Side-chain swaps in a nanobody against an Ivy family lysozyme inhibitor

The target is an Ivy family c-type lysozyme inhibitor from Methylobacterium.

Target sequence: MRTLLAALFLAATAGEAVAADVYLFDLLHRPDYKRAYSAMLKSNPALPKWVAAYSRTLNGPSQAAKDISADGETYLLADVCKVHDCMDHKLQVIFSPDGRQAWGRLYENGNISWIGRPSPGLRKAAEQIEF

Starting nanobody, numbered sequentially along the chain: EVQLVESGGGLVQPGGSLRLSCVGSGRTFSTNIMGWYRQAPGQEPEFLARIHTSGKIYYADSVKGRFTISRDLAKSTVYLQMDYLKPEDTAVYYCNAMFPGGFTSAWGQGTQVTVSS

Modelled complex:
């Protein structure tokens, strides 16, 4: 009888530590995510300087990353805004489940544009997320 | 509203050490993500170190092994211990608080660090 309670207790503790909040600046310390972000930037040569510099500066307000579901897969959405100009300058970055691909959704002075070409399902799911 | 006040900057010789402090008012540091940045004249701000609400710590590669971030939650204070200082470390040093649940952050006024013989 004692062994069942101990086994259940040990099994439950491992999963709770994974719930800690993760931010875009944290993800970019991981090599696969940093490479995916960099590749995303290269797909659009006309990006704003604050977006292009972010992987080096890690400077900007961010919200905790969250899951989004599309096409039976779970993607990770993280975001950042421009220091001192957050209202009009926001970036959402979506990472593939393995962290090896990234797409961006950029808000600049009322204009929304994509960085990269996500699948139609991912695009539809992401476009329901407010900036 | 949270206010952050940095202190501990000054003039130090190469190879020396400084300890910066950042005291916050308002919300507890256990609910904030605290970080240190620096900016030299004519350059972009540079991330140095961050401590999450969980206690997890990240460093920029440029300072790893020389700089140490820590916090004292009871005093609402975050520290940056800087060892083996080089002239290239000369900058204004800022602490930053980031609040979960929005694009809300606070910056201190900065403290000058000058490394020169």
């Amino acid at each position: 009888m004692r062994t069942l309670l101990a086994a259940l207790f040990l099994a439950a503790t491992a999963g709770e530590a994974v719930a800690a909040d993760v931010y875009l600046f944290d993800l970019l310390h991981r090599p696969d995510y940093k490479r995916a972000y960099s590749a995303m930037l290269k797909s659009n040569p006309a990006l704003p300087k604050w977006v292009a510099a972010y992987s080096r500066t890690l400077n900007g307000p961010s919200q905790a990353a969250k899951d989004i579901s599309a096409d039976g897969e779970t993607y990770l959405l993280a975001d950042v805004c421009k220091v001192h100009d957050c209202m009009d300058h926001k970036l959402q970055v979506i990472f593939s489940p393995d962290g090896r691909q990234a797409w961006g959704r950029l808000y600049e002075n009322g204009n929304i544009s994509w960085i990269g070409r996500p699948s139609p399902g991912l695009r539809k799911a992401a476009e329901q997320i407010e900036f | 509203e949270v206010q952050l006040v940095e202190s501990g900057g000054g003039l130090v010789q190469p190879g020396g050490s400084l300890r910066l402090s950042c005291v916050g008012s308002g919300r507890t540091f256990s609910t904030n993500i605290m970080g240190w940045y620096r900016q030299a004249p004519g350059q972009e701000p540079e991330f140095l170190a961050r401590i999450h609400t969980s206690g997890k710590i990240y460093y920029a590669d440029s300072v790893k092994g020389r700089f140490t971030i820590s916090r004292d939650l009871a005093k609402s204070t975050v520290y940056l211990q800087m060892d083996y200082l080089k002239p290239e470390d000369t900058a204004v040093y800022y602490c930053n608080a980031m609040f979960p649940g929005g694009f809300t952050s606070a910056w201190g006024q900065g403290t000058q660090v000058t490394v020169s013989s």

All structures and outcomes here come from computational prediction, and none has been measured.

1. The Y58→D + F103→W variant's predicted affinity for the target decreases sharply. In the starting binder, Y58 of CDR2 rests against target D26 and H29, while F103 of CDR3 nestles among target P61, S62, Q63, D79, V80, C81 and C86. The variant cannot be placed reliably, so its new contacts are unknown and neither swap can be singled out. The starting sequence remains the working design.

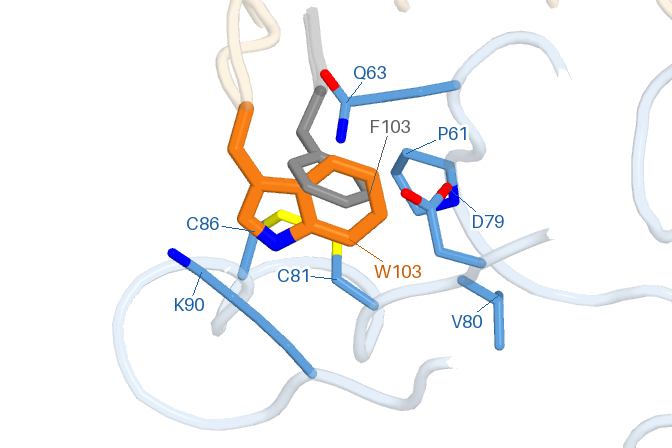
F103→W, with the old side chain in gray, the new one in orange and target residues, including P61, V80 and C81, in blue. Throughout, dashed lines are the polar contacts of just the one model drawn; the discussion ignores those that don't recur across predictions.

2. Were the binder to take on F99→L + F103→W, the predicted result would be a loss of binding. Binder F99, in CDR3, has no consistent target partner, and the variant's placement is uncertain. Suspicion falls on the bulky tryptophan shared with variant 1, although neither variant tests it alone.

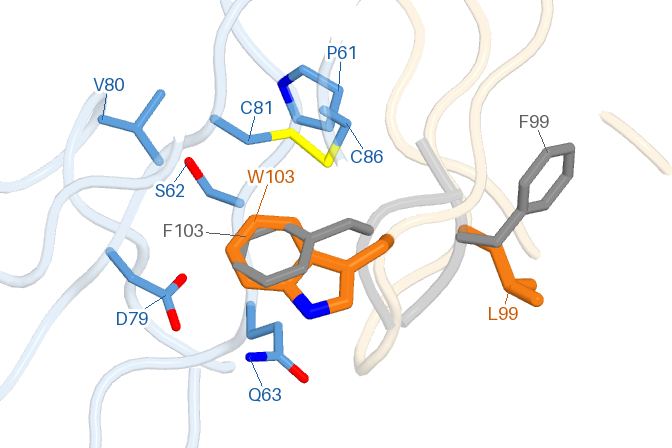
F99→L + F103→W, shown with target P61, Q63, D79 and C81.

3. For H52→R + Y58→N + G102→T + F103→V, predicted affinity shows no real departure from the working design. The binder shifts, and its R52 forms salt bridges with target D21 and D26, where histidine offered a hydrogen bond to D26. However, N58 loses the tyrosine's packing, T102 only grazes target Q63, and V103 trades the aromatic ring's broad contacts for target K90. Gains and losses plausibly cancel, and the swaps are not kept.

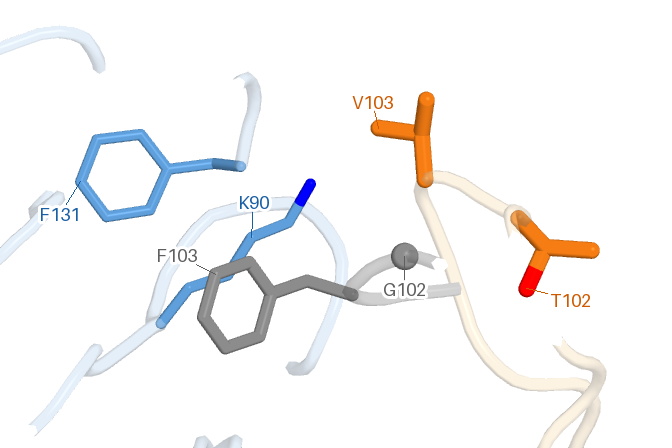
G102→T + F103→V near target K90 and F131, with the old binder overlaid on the new pose.

4. The I33→N + H52→F + M98→L + T104→E variant shows greatly reduced binding in the prediction, with no dependable placement. In the working design, I33 and H52 lie against target Y23, H52 hydrogen-bonds to target D26, and M98 covers target F25 and P61; T104 has no regular partner. Phenylalanine cannot supply that hydrogen bond and asparagine is a poor substitute for a hydrophobic contact, so several causes are possible.

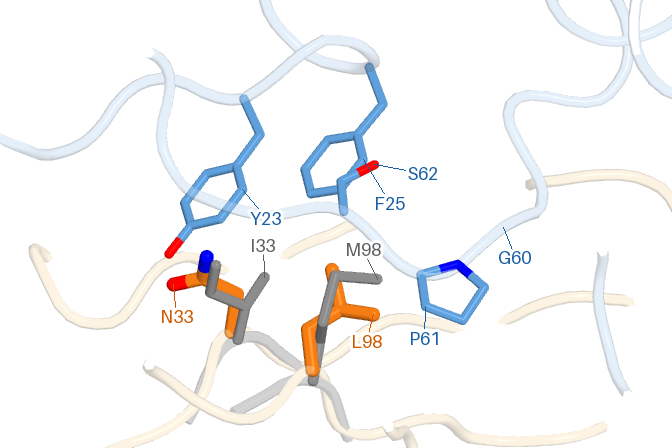
I33→N + M98→L overlaid on the earlier pose, beside target Y23, F25 and P61.

5. For the I33→V + Y58→D + F99→L + F103→W variant, predicted affinity relative to the working design rises. V33 still meets target Y23, D58 only skims target F25 and H29, and L99 has no steady partner. W103 keeps target Q63, D79, V80 and C81 and reaches K90 and F131. The binder shifts: its framework gives up hydrogen bonds to target T57 and L58, but Y37 and P45 now meet target V83, and the P45 backbone bonds to target N59.

Only I33→V is absent from variants 1 and 2, yet the gain may belong to the combination, perhaps because the shifted pose accommodates tryptophan. All four swaps enter the working design.

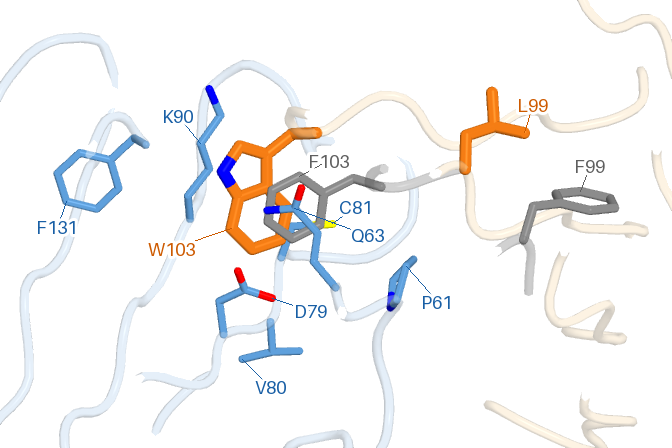
F99→L + F103→W, shown with target Q63, V80, K90 and F131.

6. The G101→H + W103→N variant's computed affinity drops steeply. Binder G101 merely brushes target Q63, whereas W103 spans the patch from target Q63 to F131. No reliable complex emerges, but a small polar asparagine seems unlikely to replace the indole's packing surface. Histidine may also constrain the loop.

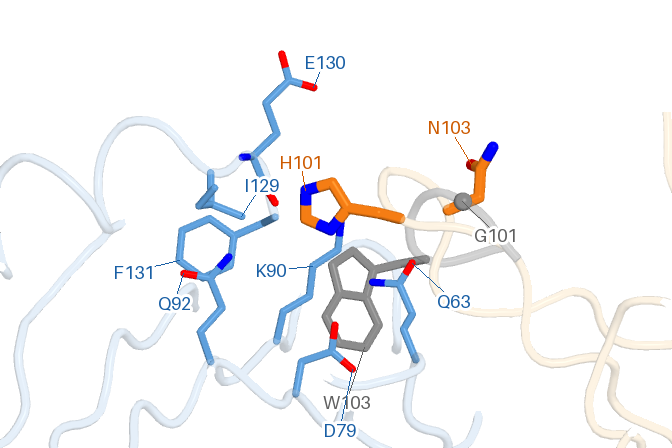
G101→H + W103→N, shown with target Q63, D79, K90 and F131.

7. With K56→E + N96→D + M98→I + G102→K, the binder would suffer a large predicted loss of binding. In the working design, K56 forms a salt bridge with target D26, N96 grazes target P61, M98 contacts target Y23, F25, P61 and S62, and the G102 backbone bonds to target Q63. Glutamate at 56 would bring like charges together, one plausible cause among several, since the variant's geometry is unresolved.

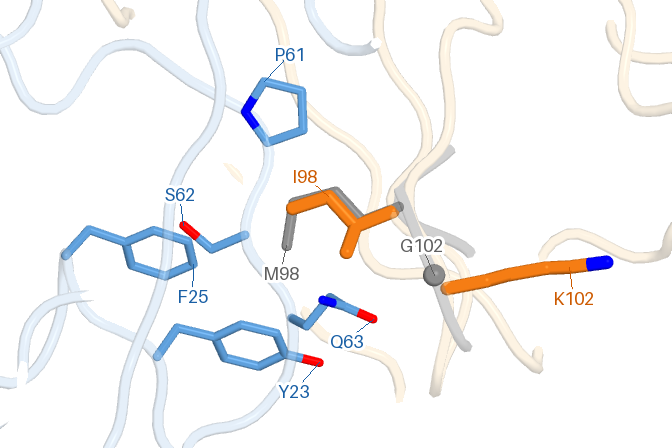
M98→I + G102→K, shown with target Y23, F25, P61 and Q63.

8. For D58→K + M98→T + G102→D + W103→L, predicted affinity declines from the working design. The binder adopts a different pose in which none of the new residues holds a steady contact. The packing of M98 and W103 and the hydrogen bond from G102 all disappear, suggesting that the altered CDR3 no longer anchors the binder.

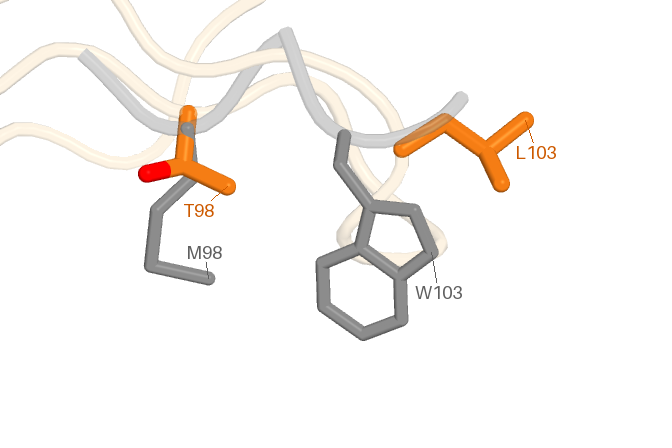
M98→T + W103→L, with the old binder overlaid on the new pose and no target residue near enough to draw.

9. The V33→I + R50→N + M98→I + S105→A variant shows much weaker modelled binding and cannot be positioned with confidence. Before the swaps, binder R50 lies along target F25 and hydrogen-bonds to the backbone of target L58 and G60, a reach asparagine probably lacks. Branched isoleucine may also fit poorly where flexible M98 lay. Changes at V33, against target Y23, and S105, lightly touching target P61, could contribute too.

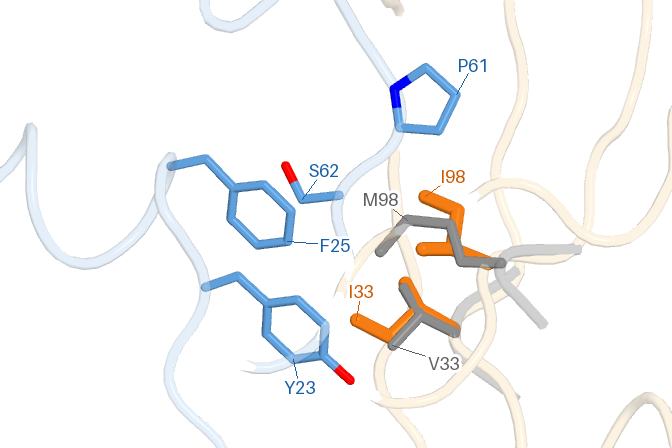
V33→I + M98→I overlaid on the earlier pose, beside target Y23, F25, P61 and S62.

10. For the F29→I + W103→F variant, predicted affinity rises above the working design. F103 gives up target F131 but regains P61 and S62 while keeping K90, and framework Y94 loses its contact with target H84. Binder position 29, in CDR1, has no lasting contact before or after, so any effect there is presumably indirect. The patch appears to accept either aromatic ring, and both swaps are carried forward.

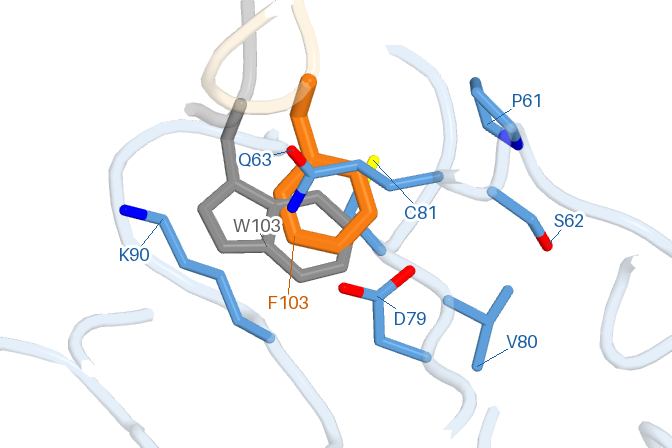
W103→F, shown with target P61, S62, Q63, C81 and K90.

11. The R27→V + H52→F + G101→L + F103→Y variant's predicted affinity decreases greatly. In the working design, R27 has no regular partner, H52 leans on target F25, G101 skims target Q63, and F103 fills the patch around target V80 and C81. Tyrosine's hydroxyl or leucine's bulk could disturb CDR3, but without a trustworthy pose the cause stays open.

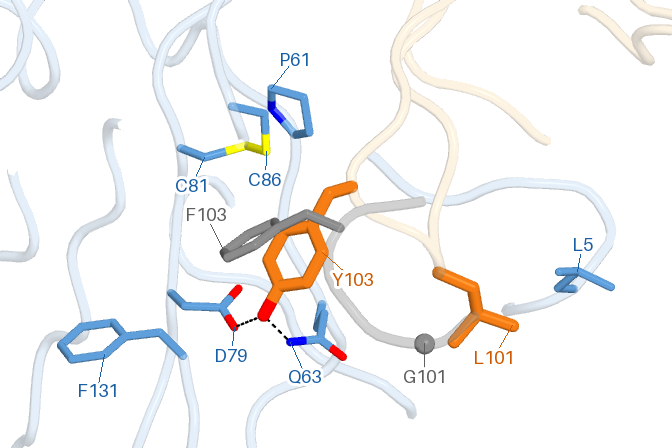
G101→L + F103→Y, shown with target P61, Q63, D79 and C81.

12. Were the binder to take on M98→T + G102→Y, a large loss of binding would be expected. The variant has no reliable placement. Threonine is probably too short to reproduce methionine's spread over target Y23, F25, P61 and S62, while tyrosine may distort the backbone that bonds to target Q63.

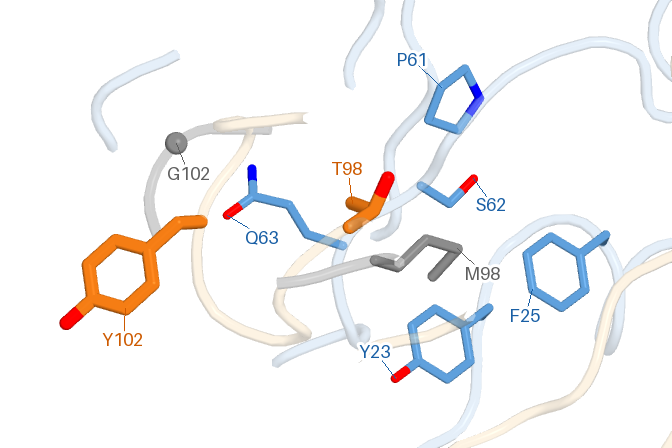
M98→T + G102→Y, shown with target Y23, F25, P61 and Q63.

13. With R27→I + R50→Y, computed affinity declines far below the working design. The new contacts are unresolved, but binder R27 had no steady ones to lose, whereas R50 bonded to the backbone of target L58 and G60. Tyrosine might still meet target F25, yet it lacks arginine's array of hydrogen-bond donors. Together with variant 9, this points to R50 without isolating it.

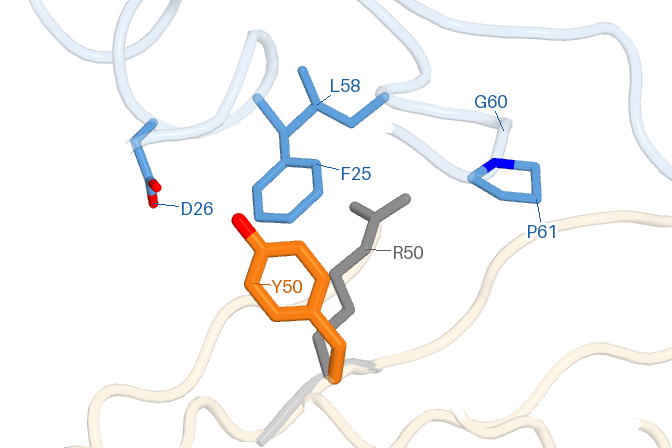
R50→Y overlaid on the earlier pose, beside target F25, L58 and G60.

14. The G102→A + F103→Y variant shows reduced binding in the prediction. A102 loses the backbone hydrogen bond to target Q63, and Y103 reaches target F131 but leaves P61, S62 and Q63. Renewed contact between binder Y94 and target H84 does not appear to compensate. Either the added methyl or the added hydroxyl could displace the loop.

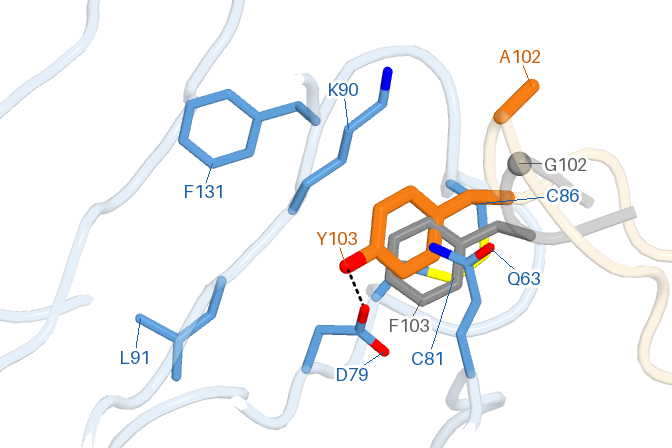
G102→A + F103→Y, shown with target Q63, D79, K90 and F131.

15. For the G101→A + G102→M variant, predicted affinity relative to the working design falls. Both new residues only brush target Q63, and the backbone hydrogen bond from binder position 102 is again lost. Because F103 is retained, the glycine pair itself seems to matter, perhaps by allowing a turn that side chains hinder.

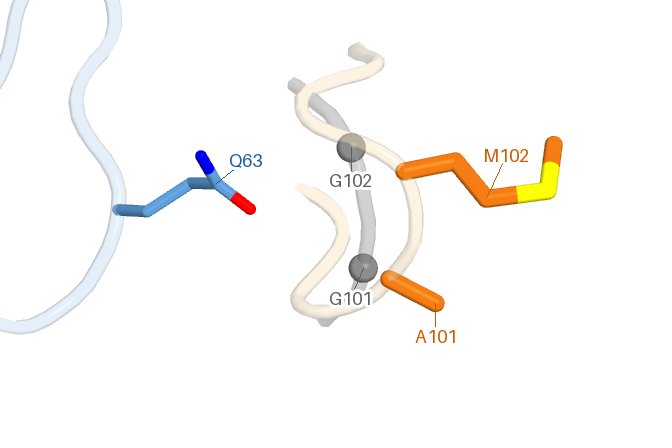
G101→A + G102→M, shown with target Q63.

16. The H52→T + F103→W variant's predicted affinity increases. T52 keeps the contact with target F25, adds Y23 and hydrogen-bonds to D21, which binder S54 and K56 now also engage. W103 bonds through its backbone to target Q63 and lies against D79, C81, C86, K90, Q92 and F131, while binder M98 releases target Y23 and F25. The smaller threonine may let CDR2 approach more closely as the indole extends its reach. Their shares cannot be separated, and both join the working design.

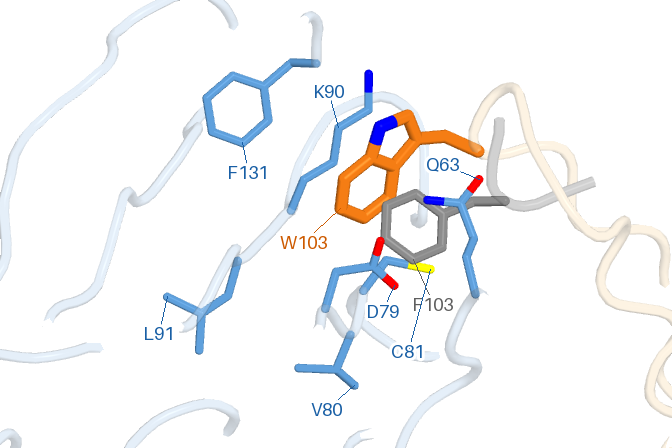
F103→W, shown with target Q63, D79, C81, K90 and F131.

17. Were the binder to take on D58→N + P100→A, predicted binding would be essentially unchanged. N58 stays against target F25 but loses aspartate's hydrogen bond to target H29. A100, like the proline, hardly meets target Q63, although the backbone of binder G101 gains a bond to it. These changes may offset each other, and neither swap is kept.

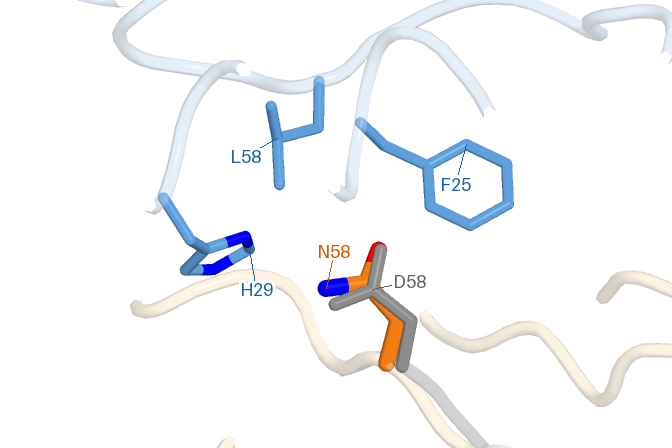
D58→N, shown with target F25, H29 and L58.

The best design is variant 16, which carries F29→I + I33→V + H52→T + Y58→D + F99→L + F103→W. Its interface is modelled with confidence, and it is predicted to bind far better than the starting nanobody.

Final sequence: EVQLVESGGGLVQPGGSLRLSCVGSGRTISTNVMGWYRQAPGQEPEFLARITTSGKIDYADSVKGRFTISRDLAKSTVYLQMDYLKPEDTAVYYCNAMLPGGWTSAWGQGTQVTVSS

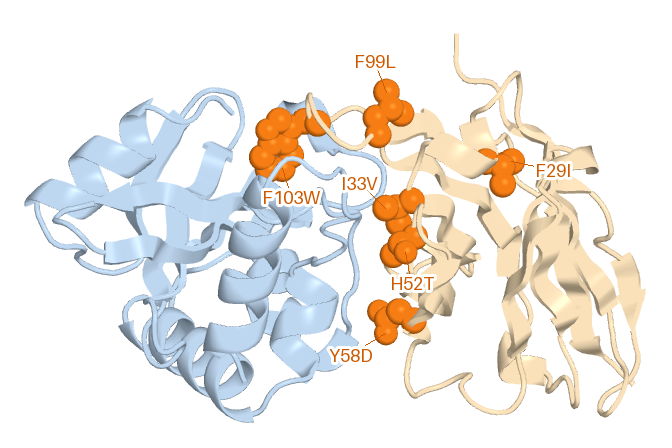
The final complex, with the target in pale blue, the binder in pale orange and side chains that differ from the start as orange spheres.

Against this target, the predictions favor tryptophan or phenylalanine at binder position 103, facing target D79, C81 and K90, with the better ring depending on the accompanying swaps. They also favor glycines at 101 and 102 beside target Q63, a flexible methionine at 98 over target P61 and S62, and arginine at 50 to reach the backbone of target L58 and G60.

In CDR2, hydrogen-bond donors and positive charge, supplied by T52, S54 and K56, suit the acidic target residues D21 and D26. A small hydrophobic residue at binder position 33 meets target Y23. Framework Y37, P45, F47, Y94 and W107, never varied, cover target L58 to G60, V83 and H84.

The predictions disfavor variants that replace binder R50 or M98, make position 56 acidic, add side chains to the glycine pair once G102 bonds to the target, or put asparagine, leucine or tyrosine at 103. All these preferences are inferred from combined swaps, and a residue that fares poorly in one setting can be part of a gain in another.